Nanobody recognition of a Methanocella cofactor biosynthesis protein

The surface covered by this nanobody lay where the end of a helix and the loop following it met a pair of strands. It belonged to a dinitrogenase iron-molybdenum cofactor biosynthesis domain-containing protein from Methanocella, and the sequence used may be a single domain of that protein.

Target: MKICVPMKSTMVHNHFGKASEFMLLMVEESKVVSRETIKNPGREKGAVLELMPAHGVTHVISGGMGERVKGIMRERNIVVVTGALGSIDNAVERFLKGELKPVEAPCCGENLCGKK

Starting nanobody: DVQLVESGGGSVQAGGSLRLSCAASGKTISNYAVGWFRQAPGKEREGVAAGISAYRLTYYADSVKGRFTVSLDNAENTVYLQMNSLKPEDTALYYCAAKGGGIGFEAWKKNPDYWGQGTQVTVSS

The predicted pose of the binder on its target:
């Protein structure tokens, strides 16, 4: 599992696309095993969205995210959590406990929500 | 309401494997915490493994990490427990249990909303 968080210093950013940096957290056995920071390319709106599959991101935790971006994440089978607040470490911990609800039920794999 | 029906219990020798199934009916469970408790004779019931399909999250008790795997099939509305490297201390009644969405694994461990009838797992040495 790899979690992407838009950064505002050590805190979760309220706007996914406006963050200057993203923290990528590798999670194994419900524990964060590594962290890295990547920069928002910033030049074009779609550029960071192409980075998500390139980095193997499976989950995004953000304060907020536009509906078009949520749709793109769903198409790529990326779980999206919005409304996250506070420090990145605390938000990730709460998510790993199942205490942060995704904005919509993801269809794992081949459109399982549509009976595929 | 959610109804939970377990299957797949049985007897196996130490080091063996079993796969438990928990079929849910009444509602889709993709955002529920759904998983397995076990109770050995004379012991308290303990949560051993659970998952939330919509979050792609799993929980494992320390005693079963690396040996047990939870998987969720939304199309079949079914949760599976693959139990490998079974030990005699894994002998218990195994219950499927579910807790409504958005409240997490601690709430599921503390007070599930729905329970199955249980399936016996016996591991002989």
């Amino acid at each position: 599992m790899k979690i992407c968080v838009p950064m505002k210093s050590t805190m979760v950013h309220n706007h996914f696309g406006k963050a200057s940096e993203f923290m990528l957290l590798m999670v194994e056995e419900s524990k964060v095993v590594s962290r890295e920071t990547i920069k928002n390319p910033g030049r074009e709106k779609g550029a960071v969205l192409e980075l998500m599959p390139a980095h193997g991101v499976t989950h995004v935790i953000s304060g907020g995210m536009g509906e078009r971006v949520k749709g793109i994440m769903r198409e790529r089978n990326i779980v999206v959590v919005t409304g996250a607040l506070g420090s990145i470490d605390n938000a990730v911990e709460r998510f790993l406990k199942g205490e942060l609800k995704p904005v919509e039920a993801p269809c794992c794999g081949e459109n399982l929500c549509g009976k595929k | 309401d959610v109804q939970l029906v377990e299957s797949g219990g049985g007897s196996v020798q130490a080091g063996g494997s079993l796969r438990l199934s928990c079929a849910a009916s009444g509602k889709t469970i993709s955002n529920y915490a759904v998983g397995w408790f076990r109770q050995a004779p004379g012991k308290e019931r303990e949560g051993v493994a659970a998952g939330i399909s919509a979050y792609r999250l799993t929980y494992y008790a320390d005693s079963v990490k690396g040996r047990f795997t939870v998987s969720l099939d939304n199309a079949e509305n079914t949760v599976y427990l693959q139990m490998n490297s079974l030990k005699p201390e894994d002998t218990a009644l195994y219950y499927c249990a579910a807790k409504g969405g958005g409240i997490g694994f601690e709430a599921w461990k503390k007070n599930p909303d729905y329970w199955g009838q249980g399936t016996q797992v016996t591991v002989s040495s």

Numbering runs sequentially along each chain and follows no antibody scheme. The target's helix contributed F95, L96 and K97, its loop G98 to P102, and the neighbouring strands and loops H59, N77 and V79. The nanobody met them with I52, Y55, R56 and L57 of CDR2 and with G104 and F105 of CDR3. Every structure and every judgement of binding here was computed, and none was measured. All changes were made in the nanobody, each time on the best design so far.

1. The first variant carried I52Y, in CDR2, where the isoleucine had rested against target G98. Predicted affinity fell sharply, and no reliable binding arrangement emerged. A glycine lets its partner approach closely, so the larger ring may have been harder to accommodate, although the contacts did not establish a clash.

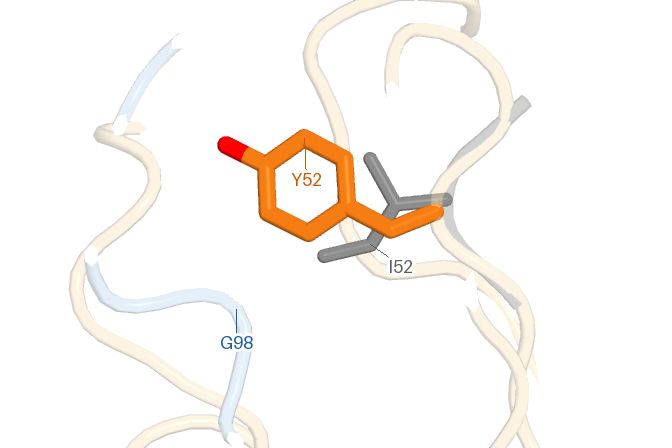
I52Y overlaid on the earlier pose near target G98, with the old side chain in gray, the new one in orange and target residues in blue. Here and below, any dashes link polar atoms that lie close in one sampled model; the text follows the consensus of the predictions, so the two can differ.

2. K99L, G102F and W108F were made together in CDR3. The glycine had only grazed target G98, E99 and K101, and the other two had no consistent contact. The calculation favored this variant, and it became the best design so far. Nanobody F102 now lay against target K101 and P102, while L99 and F108 stayed clear. An aromatic ring suits a proline and the hydrocarbon stem of a lysine, which may explain the gain, but the three changes were not separated.

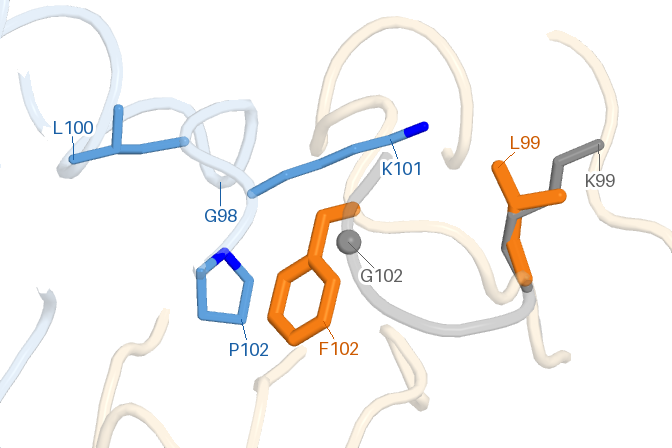
G102F and K99L, with target G98, L100, K101 and P102.

3. F105Y added a hydroxyl to a CDR3 ring that had leaned on target K97, a residue with which it also shared a main-chain hydrogen bond. By the model, the variant was much less likely to bind. The bond survived, but the ring contact disappeared and the nanobody shifted. I52 left target G98, and Y55 lost target V81 and its bond to the L100 backbone. New contacts, from Y55 to target G98 and K101 and from L57 to target M1, apparently did not compensate in this sequence.

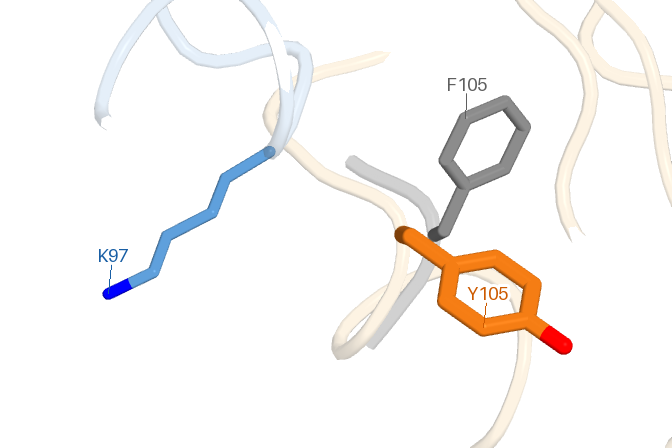
F105Y beside target K97, with the old binder overlaid on the new pose.

4. Y55L, R56V and G104R came next. Y55 had touched target V81, F95 and L100 and hydrogen-bonded to H59 and the L100 backbone. R56 had lain along target N77 and V79, bonding to the N77 backbone, and G104 had paired its main chain with target G98. The changes were predicted to destabilize the complex severely, and the nanobody could not be placed with confidence. Leucine and valine cannot make side-chain hydrogen bonds, and arginine may have crowded the main-chain pairing; any of these could have been responsible.

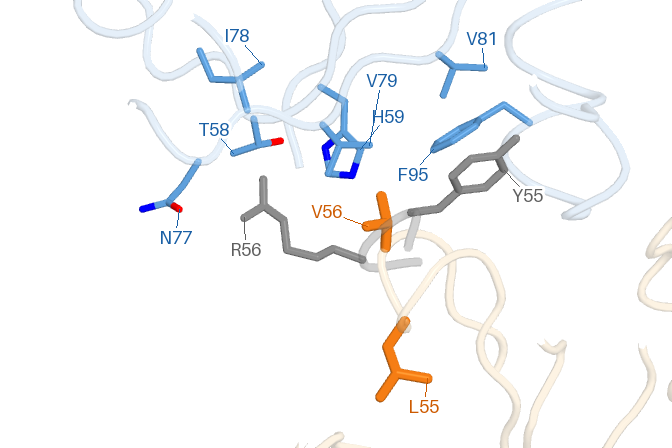
R56V and Y55L on the earlier pose, with target H59, N77, V79, V81 and F95 among the residues drawn.

5. This variant combined Y55G, G101A and F105I. The tyrosine had covered target V81, F95 and L100, the phenylalanine had touched target K97, and the glycine had no lasting partner. It was strongly disfavored by the calculation, which yielded no dependable complex. Removing both rings probably stripped away much of the nonpolar contact, though the cost of each change is unknown.

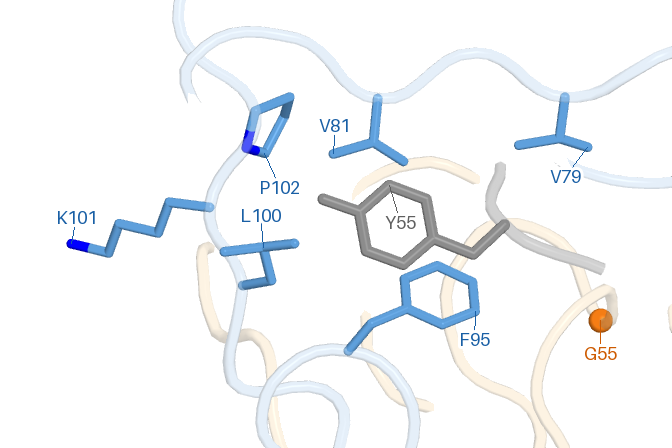
Y55G on the earlier pose, facing target V79, V81, F95 and L100 to P102.

6. I52Y was tried again, now with F102S and I103K. I52 had contacted target G98, F102 had covered target K101 and P102, and I103 had brushed target G98 and E99. Predicted affinity fell. Y52 still met G98, so a tyrosine could fit there in this setting. S102 only skimmed the target loop, K103 formed no salt bridge with target E99, and Y55 lost its bond to the target L100 backbone. Loss of the ring at 102 was a plausible cause, but it was not isolated.

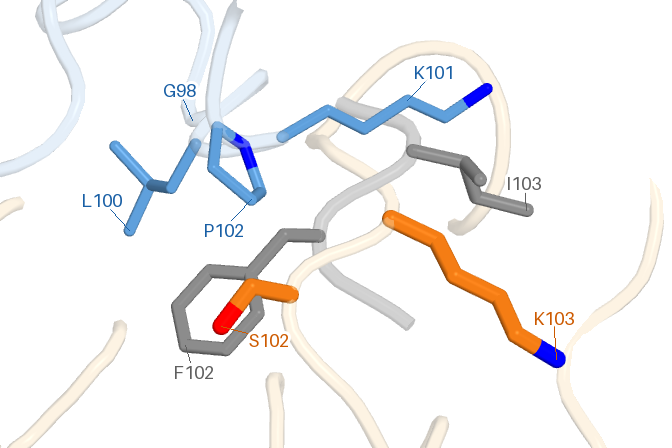
F102S and I103K, with target G98, L100, K101 and P102.

7. Y55H and G104K altered the ring lying on target V81, F95 and L100 and the glycine bonded to target G98. The pair made binding far less likely, by the model, and left no trustworthy pose. Histidine is shorter and more polar than tyrosine and may have suited the nonpolar patch poorly. Lysine, for its part, placed a long side chain at a close meeting of backbones.

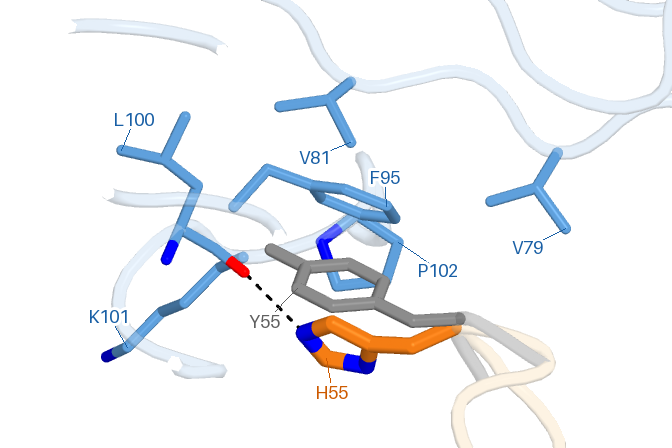
Y55H, with target V79, V81, F95 and L100 to P102.

8. Three CDR2 positions changed in I52R, A54S and R56S. The isoleucine had sat on target G98, the alanine at the edge of target V79, and the arginine across target N77 and V79. A steep fall in predicted affinity followed, with the mode of binding unresolved. Serine presumably could not match the reach of R56, while arginine at 52 brought charge and bulk to a formerly nonpolar contact.

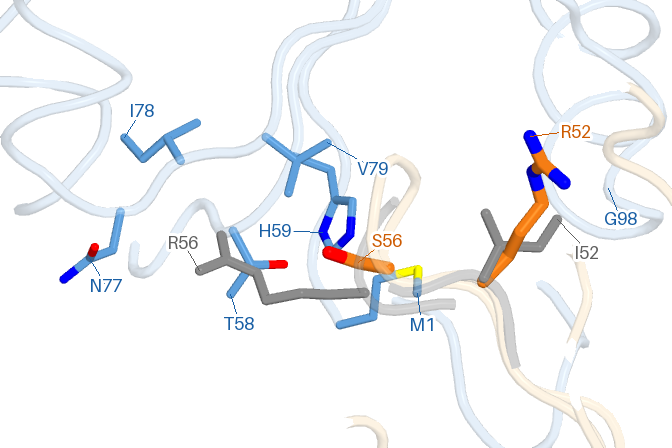
R56S and I52R on the earlier pose, with target N77, V79 and G98 among the residues drawn.

9. R56G, L57I and I103D were combined. R56 had engaged target N77 and V79, L57 had rested on helix residues F95 and L96 of the target, and I103 had just reached target G98 and E99. The calculation heavily disfavored the result and found no convincing placement. Deletion of the arginine side chain was one likely cost, and an aspartate near target E99 may have added repulsion.

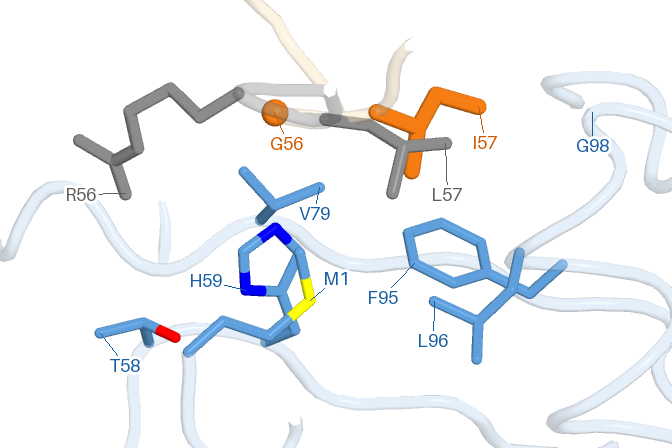
R56G and L57I, with target H59, V79, F95 and L96 among the residues drawn.

10. I103L exchanged one isomer for another at a CDR3 position only lightly in touch with target G98 and E99. Predicted affinity rose, making this the best design so far. The leucine's contacts were just as faint and did not explain the gain. Moving the branch away from the backbone may have eased the conformation of the loop.

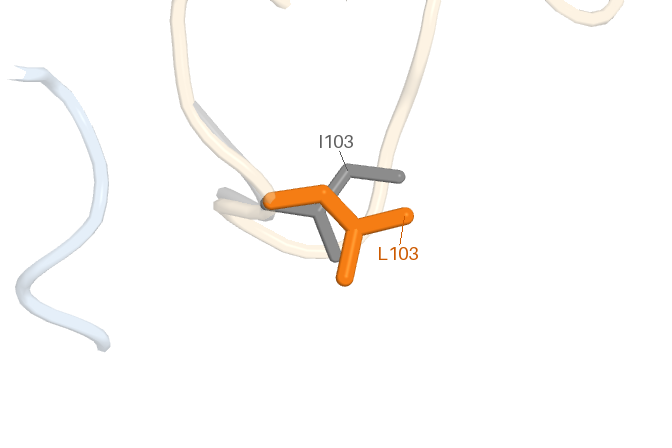
I103L, with no target residue close enough to be drawn.

11. The next variant carried Y55F, L57Y and G104D. Y55 had touched target V81 and F95 and bonded to H59 and the L100 backbone, L57 had met target F95 and L96, and G104 had paired with target G98. Marked destabilization of the complex was predicted, and no credible pose remained. Phenylalanine lacks the hydroxyl needed for the L100 bond, but added bulk at 57 or a charged side chain at 104 could equally have been the cause.

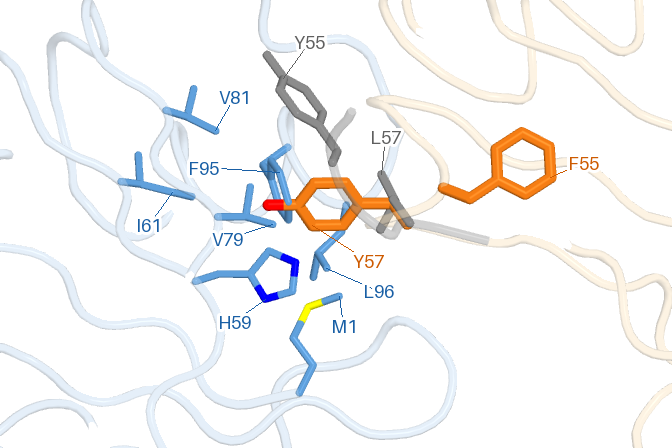
L57Y and Y55F on the earlier pose, with target H59, V81, F95 and L96 among the residues drawn.

12. R56Y was made alone. The arginine had hydrogen-bonded to both the backbone and the side chain of target N77 and had lain against V79. By the model, binding became much less likely, with no settled orientation for the nanobody. This single change implicated position 56 directly. A rigid ring with one hydroxyl probably could not replace a flexible chain ending in several hydrogen-bond donors.

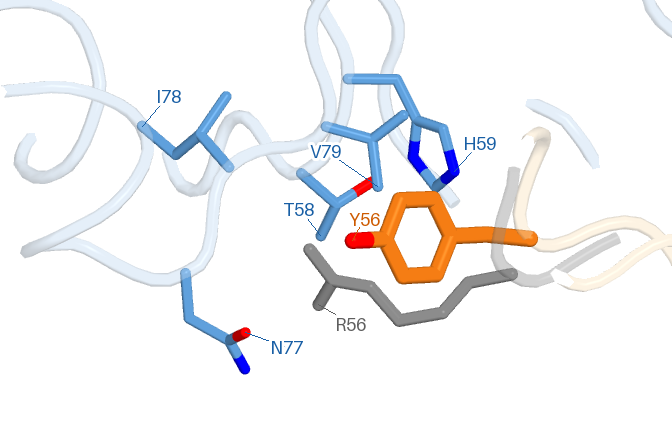
R56Y on the earlier pose, with target T58, H59 and N77 to V79.

13. G104L, another single change, gave a side chain to the CDR3 residue whose backbone bonded to that of target G98. Predicted affinity dropped steeply, and the complex could not be modelled reliably. The close approach of the two chains probably left no room for a side chain, or required backbone angles that glycine adopts most easily. Either would also fit the variants with arginine, lysine and aspartate here.

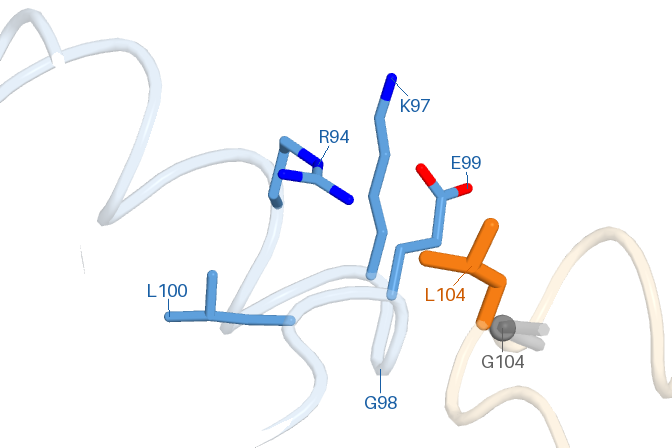
G104L on the earlier pose, with target R94 and K97 to L100.

14. L103I and F105T changed the leucine near target G98 and E99 and the ring on target K97. The variant was strongly disfavored by the calculation and had no well-defined pose. Isoleucine at 103 had supported a complex in earlier designs, so suspicion fell mainly on the threonine. Like the isoleucine tried at 105, it is non-aromatic and branched next to the backbone.

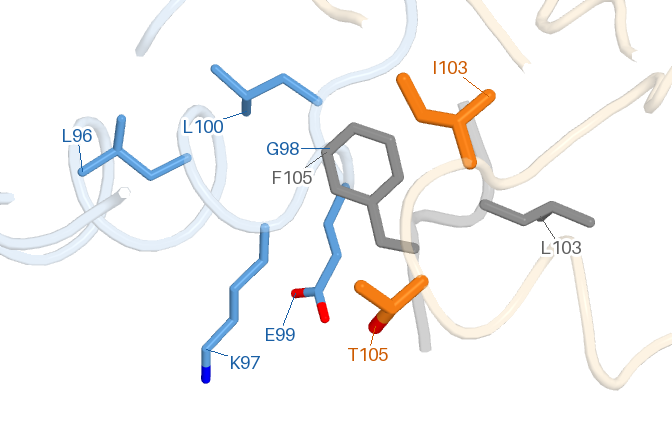
F105T and L103I, with target L96 to L100.

15. Y55K and R56H replaced adjacent CDR2 residues, the first seated on target V81 and F95 and the second bonded to target N77. Together they were predicted to destabilize the complex greatly, and its geometry became uncertain. Lysine would have brought a charge to a nonpolar patch, and histidine may have been too short to reproduce the arginine's bonds.

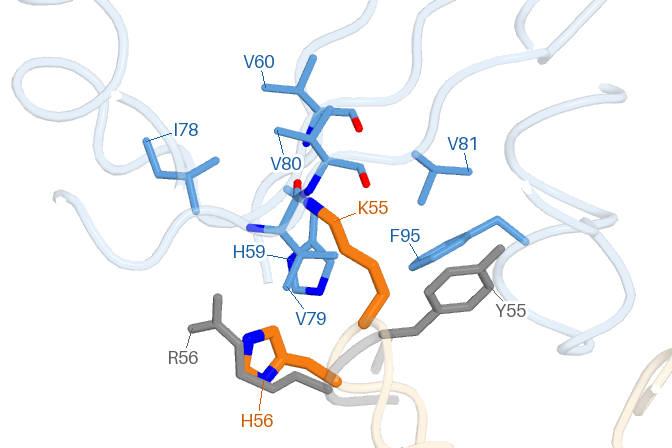
R56H and Y55K on the earlier pose, with target H59, V79, V81 and F95 among the residues drawn.

16. G101L enlarged a CDR3 glycine that had made only glancing contact with target K101. The model rated this variant far less likely to bind. The leucine found no steady partner, and the contacts offered little explanation for so large an effect. The glycine may have been needed to shape the loop, which would also fit the earlier variant containing G101A.

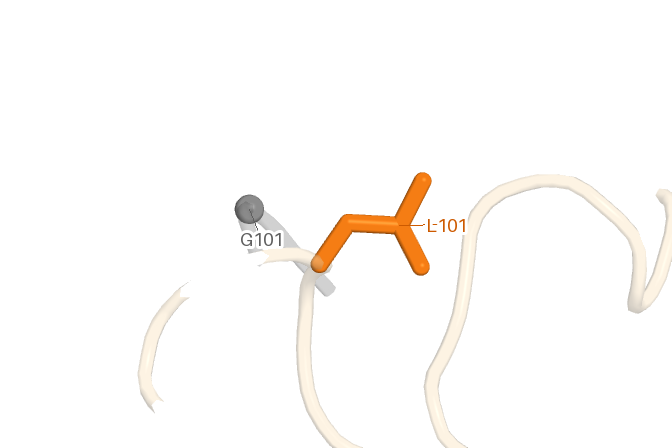
G101L, with the old binder overlaid on the new pose and no target residue close enough to be drawn.

17. A54L was paired with F105Y. The alanine had lain at the fringe of target V79, and the phenylalanine had both touched target K97 and bonded to its backbone. Predicted affinity rose, and the variant became the best design so far. L54 remained marginal, and Y105 kept only the main-chain bond. Elsewhere, nanobody Y59 gained hydrogen bonds to the backbone of target L96 and G98, framework K65 formed a salt bridge with target E29, and L57 lost target L96. These new polar contacts may account for the gain. F105Y had been strongly disfavored in variant 3, so its effect seemed to depend on L54, L103 or both.

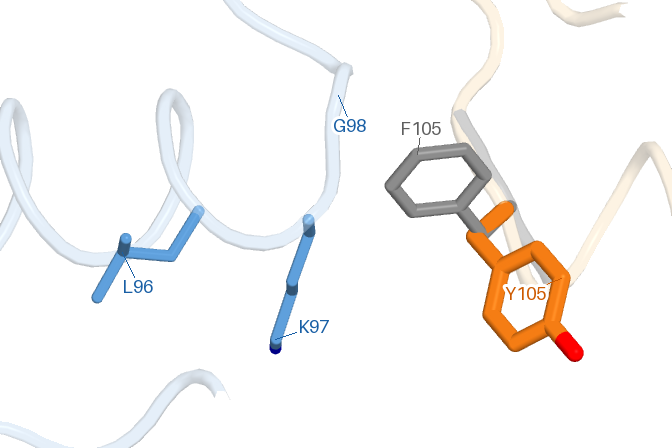
F105Y, with target L96, K97 and G98.

18. R56L, L57A and G104E altered the arginine bonded to target N77, the leucine now resting on target M1 and F95, and the glycine paired with target G98. The calculation disfavored them by a wide margin and gave no secure pose. The variant sacrificed hydrogen-bond donors at 56, nonpolar surface at 57 and the glycine at 104, and the losses could not be apportioned.

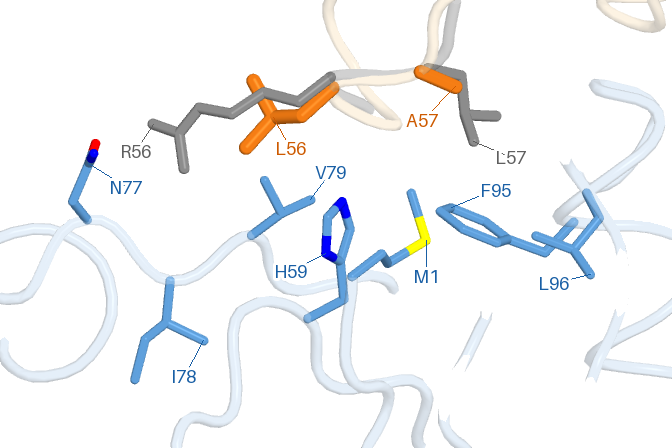
R56L and L57A on the earlier pose, with target M1, N77, V79 and F95 among the residues drawn.

Variant 17 was the best design overall, carrying A54L, K99L, G102F, I103L, F105Y and W108F. Its predicted affinity was far above that of the starting nanobody, and its interface was modelled with confidence.

Final nanobody: DVQLVESGGGSVQAGGSLRLSCAASGKTISNYAVGWFRQAPGKEREGVAAGISLYRLTYYADSVKGRFTVSLDNAENTVYLQMNSLKPEDTALYYCAALGGFLGYEAFKKNPDYWGQGTQVTVSS

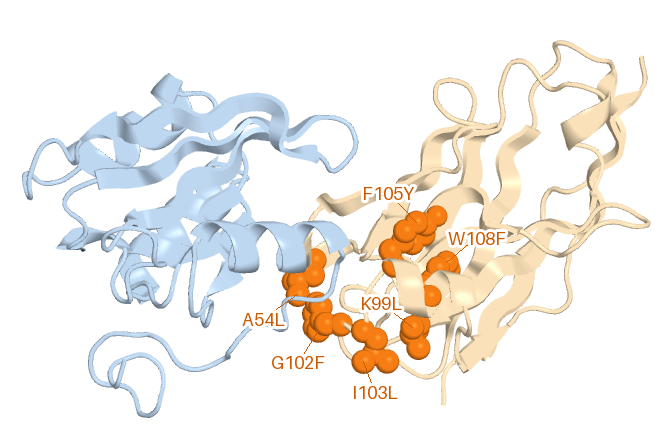
The final complex, with the target in pale blue, the nanobody in pale orange and the side chains that differ from the start as orange spheres.

The predictions favored a binder that paired its backbone with target K97 and G98, using glycine at 104 and an aromatic residue at 105, with the choice of phenylalanine or tyrosine depending on context. In CDR2 they favored arginine at 56 for target N77 and V79, and a compact nonpolar residue at 52 over target G98. Tyrosine at 55 and leucine at 57 covered the nonpolar patch around target F95, although neither was changed alone. The gains came around this core and accompanied a ring at 102 against the target's L100 to P102, leucine at 103, and polar contacts from nanobody Y59 and K65. The changes to avoid, by the model, were side chains at glycines 101 and 104, replacement of R56 or Y55, and branched non-aromatic residues at 105.